Side-chain recognition between a nanobody and endoribonuclease YoeB

The target is the endoribonuclease YoeB from Lactobacillaceae, and the binder is a nanobody (VHH), numbered sequentially along its chain. All structures and effects described here are predictions from models, and none has been tested by experiment.

Target sequence: MSYKIILIKQAKKDLKKYRGTPYVNTINEILKTIHNNPYEPTNSFEKLMPPGDGYYSRRINIQDRIVYKINSEEKLVTIFSVKGHYK

Starting binder: QVQLQESGGGLVQAGGSLRLSCAASGGTSSINAMGWFRQAPGKEREFVAASIWSSGSTYYADSVRGRFTISRDNAKNTVYLEMNSLKPEDTAVYYCAADRFYIDSDFDEDLFEFWGQGTQVTVSS

Computed backbone of the complex, before any changes:
């Protein structure tokens, strides 16, 4: 069962900044992974601290991550950021 | 630079069919999503259909589901929109759009980087 992906406004702005960079392919593989199974243990999949806040991340590179929340009942992932901060 | 060129628009009577084409050129290997939007006079541009190349998935607006079919020819970097059972309400300028990212549910026009100039479809009653 696949997941629907939505991006908050800031995540849309973040994503556009990667246009024309070598990371577009990596980001697309992460998005495809999230669509198929947002819990897949690849791309340095990590539940962020504090764990009660419900944020997950996957690495784009050494510095950059995609940060998201999962609503498993609605099969929905919300992407909050695509940028170079560890959270 | 990616360029998109629509063709196939025209005048058709209600109940009729049209096939739109959109040919992509200029660095097309970076495209992952292609689709169609439309804008009727006095209305906002709205999503019609999209094809996601990496997954093979297709998506449709509720207003066209079951009547319109999006397809692609990867060898020609071309996407098609077969429009059947056309209604006067389908009258609009149809725009081809494309983007580099995997977008599978939030088909916001702001997320599409590349746009054609549009082709007019007019459905007479």
């Amino acid at each position: 069962m696949s997941y629907k992906i939505i991006l908050i406004k800031q995540a849309k702005k973040d994503l556009k900044k990667y246009r024309g960079t070598p990371y577009v392919n990596t980001i697309n593989e992460i998005l495809k992974t999230i669509h198929n199974n947002p819990y897949e243990p690849t791309n340095s999949f990590e539940k962020l601290m504090p764990p009660g806040d419900g944020y997950y991340s996957r690495r784009i590179n050494i510095q950059d991550r995609i940060v998201y929340k999962i609503n498993s009942e609605e099969k929905l992932v919300t992407i909050f950021s695509v940028k170079g901060h560890y959270k | 630079q990616v360029q998109l060129q629509e063709s196939g628009g025209g005048l058709v009577q209600a109940g009729g069919s049209l096939r739109l084409s959109c040919a992509a050129s200029g660095g097309t290997s970076s495209i992952n999503a292609m689709g169609w939007f439309r804008q009727a006079p006095g209305k906002e541009r709205e999503f019609v259909a999209a094809s996601i190349w990496s997954s093979g998935s297709t998506y449709y607006a509720d207003s066209v589901r079951g009547r319109f079919t999006i397809s692609r020819d990867n060898a020609k970097n071309t996407v098609y929109l077969e429009m059947n059972s056309l209604k006067p309400e389908d009258t609009a300028v149809y725009y081809c759009a494309a983007d580099r990212f995997y977008i599978d549910s939030d088909f916001d026009e702001d997320l599409f980087e590349f746009w054609g100039q549009g082709t007019q479809v007019t459905v007479s009653s």

The starting design meets a largely helical face of the target through CDR3. Binder F101 lies against target L15, Y18, V24 and I27, and binder Y102 against L31, K32 and H35. Binder D106 and D108 form salt bridges with target K12, while D99 and E113 pair with R19 in a target loop. Each design below mutates the best binder so far, called the parent.

1. There is reason to expect that N32Y in CDR1 and F101W in CDR3 together strengthen binding. Binder N32 only grazes target N28, and tyrosine finds no lasting partner. The larger ring of W101 keeps target L15, V24 and I27 and exchanges Y18 for L31, while binder I103 gains L7 and L31. Fuller nonpolar burial may outweigh the loss of several polar contacts, though neither mutation is tested alone. This design becomes the parent.

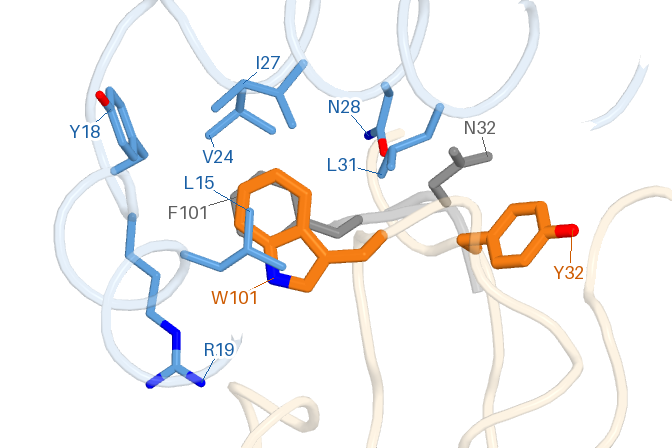
F101W and N32Y are shown with target L15, Y18, V24, I27, N28 and L31, with old side chains gray, new ones orange and target residues blue. Throughout, dashed lines are the polar contacts of just the one model drawn; the discussion ignores those that don't recur across predictions.

2. The R100K, D104L variant is predicted to bind much worse. Binder K100 preserves arginine's contact with target V24 and its backbone hydrogen bond to N28, and L104 rests on H35, which aspartate scarcely reaches. However, binder W101 and I103 both lose target L31, and D110 loses its salt bridge to K16. The cost may lie in these indirect changes.

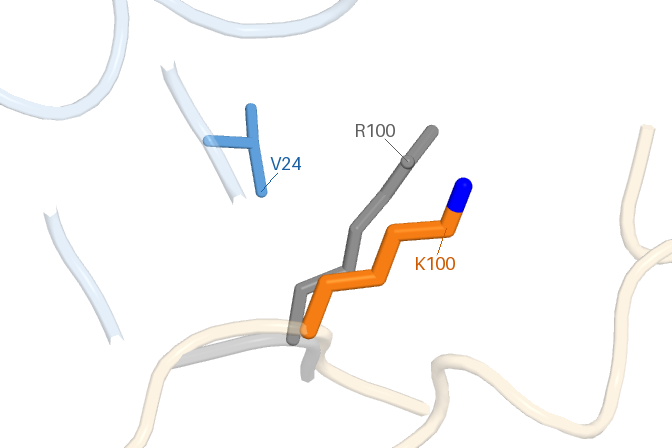
R100K is shown beside target V24.

3. Predicted binding after Y102S and E113P is far worse than that of the parent. The model cannot place this binder reliably, so its contacts are unknown. Serine removes the ring that covers target L31, K32 and H35, and proline constrains the backbone where binder E113 meets target R19. Either could unsettle CDR3.

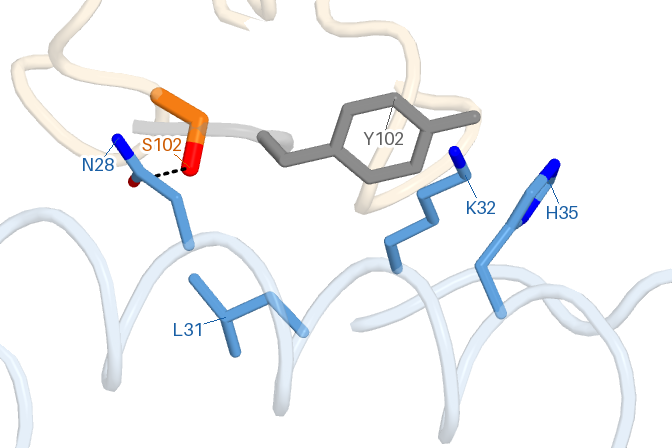
Y102S is shown with target N28, L31, K32 and H35.

4. With R100V and Y102F, the modelled association improves. Binder V100 retains target V24 and the backbone hydrogen bond to N28, so these need no long, charged side chain. F102 keeps tyrosine's contacts and also lies against N28, although W101 loses L31. Shedding a charge and a hydroxyl may make this surface easier to bury. Both mutations pass into the new parent.

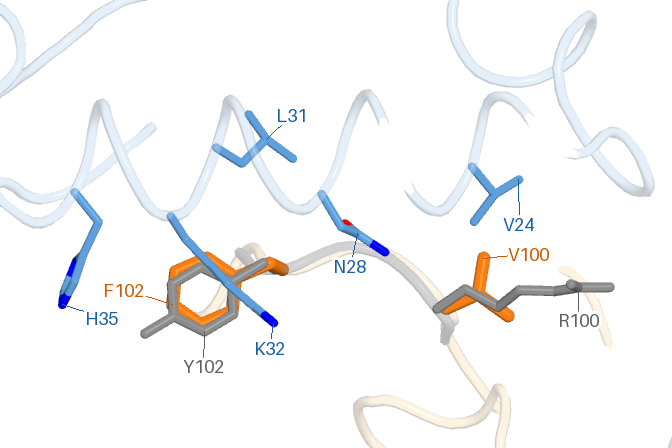
Y102F and R100V are shown with target V24, N28, L31, K32 and H35.

5. E113T is predicted to be an affinity-neutral change. Glutamate and threonine at this binder position both rest against target R19, and in this parent the glutamate makes no salt bridge. Its charge therefore seems to contribute little. The parent remains design 4.

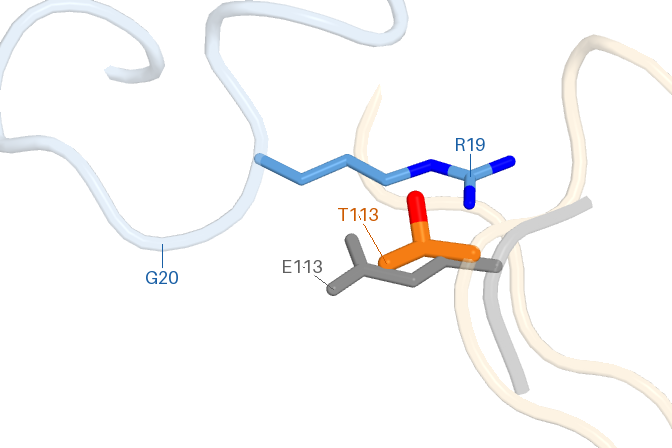
E113T is shown beside target R19 and G20.

6. W101F with E113K probably impairs binding, according to the model. Binder F101 touches target Y18 and R19 as well as L15, V24 and I27, but a smaller ring may fill the site less well despite having more neighbours. K113 still lies against target R19, bringing like charges together, and binder D110 loses its contact with K16 and its backbone bond to R19. Either mutation could be responsible.

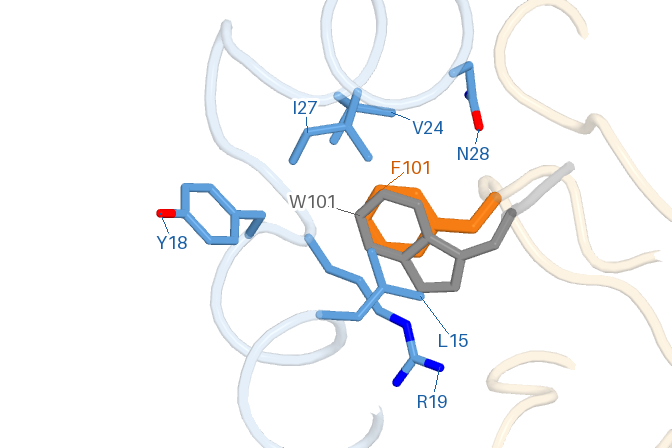
W101F is shown with target L15, Y18, R19, V24, I27 and N28.

7. There is reason to expect that D110R and L111I make binding much weaker. In the parent, binder D110 forms a salt bridge with target K16. Arginine forfeits that bridge and places a positive charge near target K9 and K12. Since I111 meets K12 as leucine does, the charge reversal is the likelier cause.

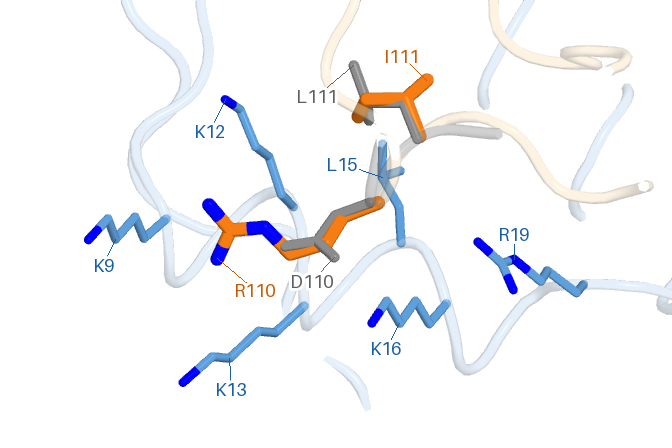
D110R and L111I are shown with target K9, K12, K13, L15, K16 and R19.

8. The S30N, D99R, E109Q variant is predicted to bind better. Binder N30 in CDR1 just reaches target N25, where serine has no stable contact. Positions 99 and 109 make no lasting contact before or after, and binder D110 loses its backbone bond to target R19. The contacts do not explain the gain. All three mutations are carried into the new parent.

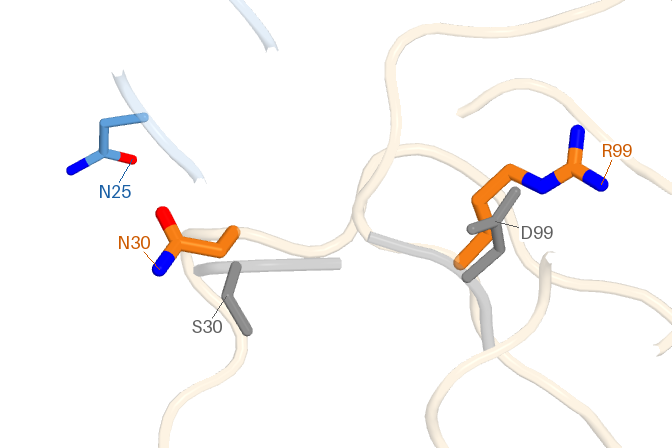
S30N and D99R are shown with target N25.

9. Computed binding after V100R and W101N falls far below that of the parent. Binder R100 hydrogen-bonds to target N25 instead of N28. The small, polar N101 abandons target L15, V24 and I27 and only brushes N28 and L31. The binder shifts, and F102 also loses its backbone bond to N28. Because arginine occupies position 100 in earlier parents, the loss of tryptophan is the stronger suspect.

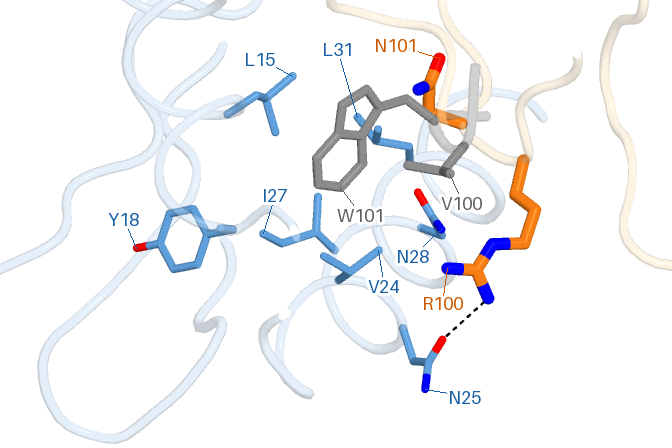
W101N and V100R are shown with target L15, Y18, V24, N25, I27, N28 and L31.

10. With F102M, D108A and D110N, the predicted association deteriorates sharply. Binder M102 holds target N28 and K32 but no longer covers L31 or H35. A108 gives up the salt bridge to target K12, and N110 lies against that lysine without a charge to offer, where aspartate makes only light contact. The lost ring and the lost acids may both contribute.

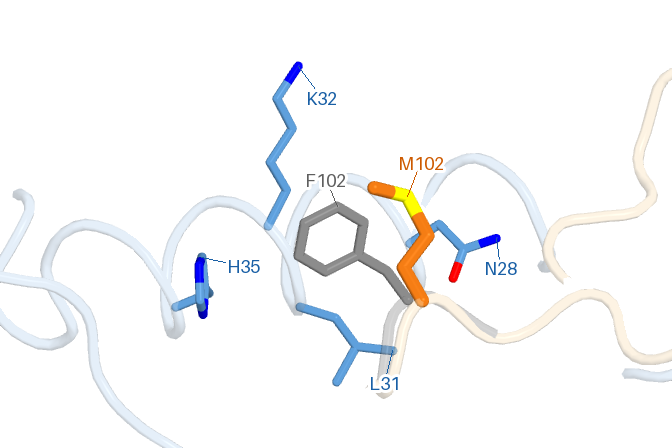
F102M is shown with target N28, L31, K32 and H35.

11. W101L with I103M is expected to reduce affinity. Binder L101 touches target L31 but leaves L15, V24 and I27, while M103 keeps isoleucine's contacts with L7 and L31 and adds I5. This suggests that position 101 needs a broad side chain as well as a nonpolar one, and that extra reach at 103 does not compensate.

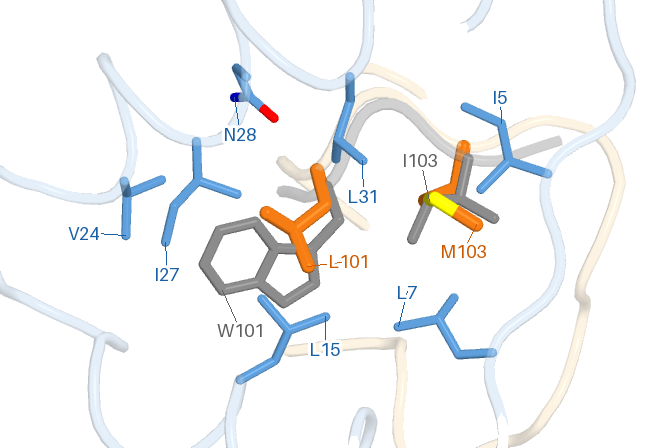
W101L and I103M are shown with target I5, L7, L15, V24, I27 and L31.

12. Y32N, W101F and E113T together probably impair binding in the model. Binder N32 returns to a glancing contact with target N28, F101 again adds Y18 and R19, and I103 loses L31. T113 stays against R19 but lacks the salt bridge that glutamate makes in this parent. E113T is neutral in design 5 and W101F also appears in design 6, so suspicion falls on the smaller ring, without proof.

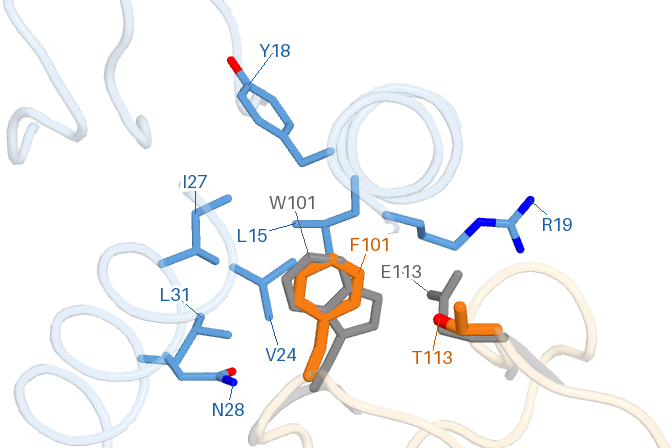
W101F and E113T are shown with target L15, Y18, R19, V24, I27, N28 and L31.

13. There is reason to expect that V100M, D106Y and E113Y greatly weaken binding. Binder M100 adds contact with target R19 and V24, and Y113 trades the R19 salt bridge for packing against K16 and R19. Y106 loses both aspartate's salt bridge to target K12 and its hydrogen bond to the backbone of L7, a strand residue. Binder S105 also lets go of target K4 and I5. The release of this end of the loop plausibly outweighs the added packing.

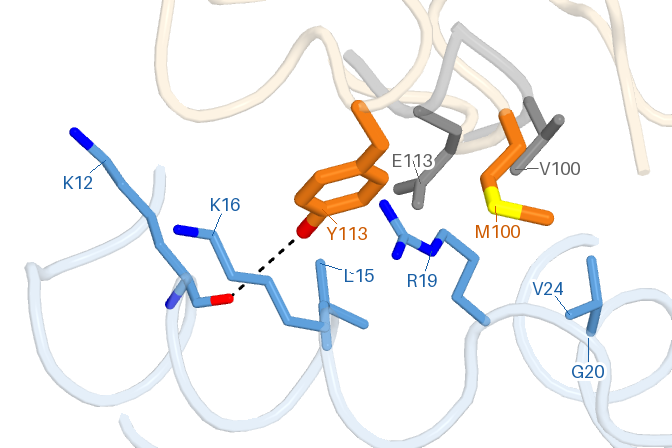
E113Y and V100M are shown with target K12, L15, K16, R19, G20 and V24.

14. The D106L, E113Q variant is predicted to bind worse. Like tyrosine, leucine at binder position 106 finds no partner and loses target K12 and L7. Q113 remains against target R19, with a backbone hydrogen bond in place of the salt bridge. The recurring loss at 106 suggests that its carboxylate matters, although it is never mutated alone.

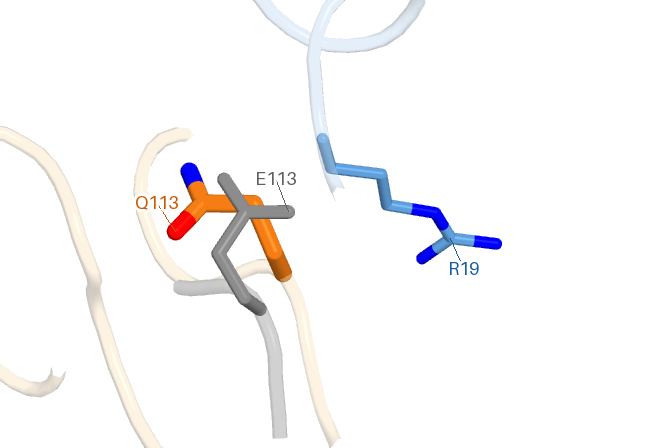
E113Q is shown beside target R19.

15. Predicted binding after E113L is better than that of the parent. Binder L113 gives up the salt bridge to target R19 but lies against both K16 and R19, with a backbone hydrogen bond to the latter. Binder D108 and D110 gain salt bridges to target K9, while I103 loses L31 and S105 loses K4 and I5. Lysine and arginine have long nonpolar stems, which leucine may cover better than glutamate or the short threonine. This design becomes the parent.

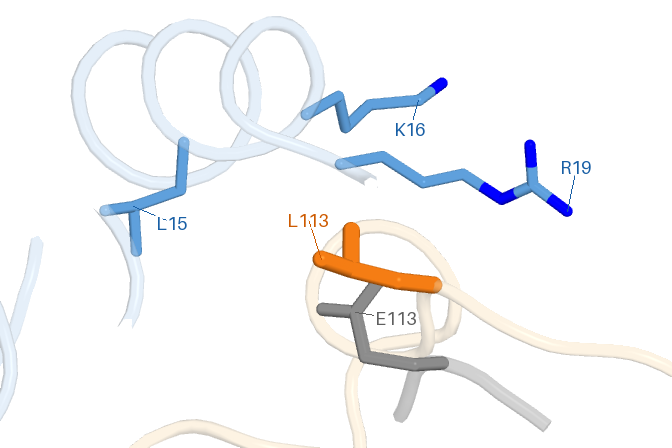
E113L is shown with target L15, K16 and R19.

16. With I103H and L111R, the modelled association deteriorates severely. No dependable placement emerges, so any explanation rests on the parent. Histidine puts a polar ring where binder I103 meets target L7, and arginine brings a positive charge to where L111 meets target K12. Both are plausible mismatches.

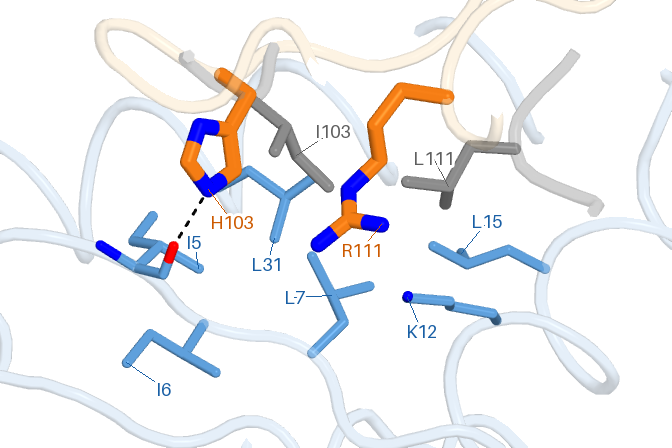
I103H and L111R are shown with target I5, I6, L7, K12, L15 and L31.

The best binder overall is design 15, which carries S30N, N32Y, D99R, R100V, F101W, Y102F, E109Q and E113L. It is predicted to bind far better than the starting design, and its interface is modelled with confidence.

Final binder: QVQLQESGGGLVQAGGSLRLSCAASGGTSNIYAMGWFRQAPGKEREFVAASIWSSGSTYYADSVRGRFTISRDNAKNTVYLEMNSLKPEDTAVYYCAARVWFIDSDFDQDLFLFWGQGTQVTVSS

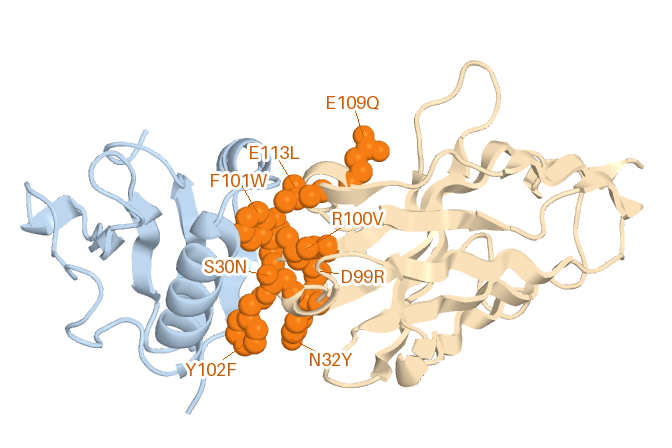
The final complex is shown with the target pale blue, the binder pale orange and the side chains that differ from the start as orange spheres.

The predictions favor a CDR3 with a nonpolar core. Binder position 101 suits tryptophan, against target L15, V24 and I27, and position 102 an aromatic ring, against L31, K32 and H35. Valine serves at 100 and isoleucine at 103, while the backbone at 100 and 102 hydrogen-bonds to target N28. Beside this core, the predictions favor aspartates at binder 106, 108 and 110, facing target K9, K12 and K16, and leucines at 111 and 113, lying along K12, K16 and R19.

They disfavor smaller side chains at 101 and 102, removal of those aspartates, and positive charge at 110 or 111. Most of these preferences are inferred from combined mutations, and leucine at 113 is the only predicted gain isolated on its own.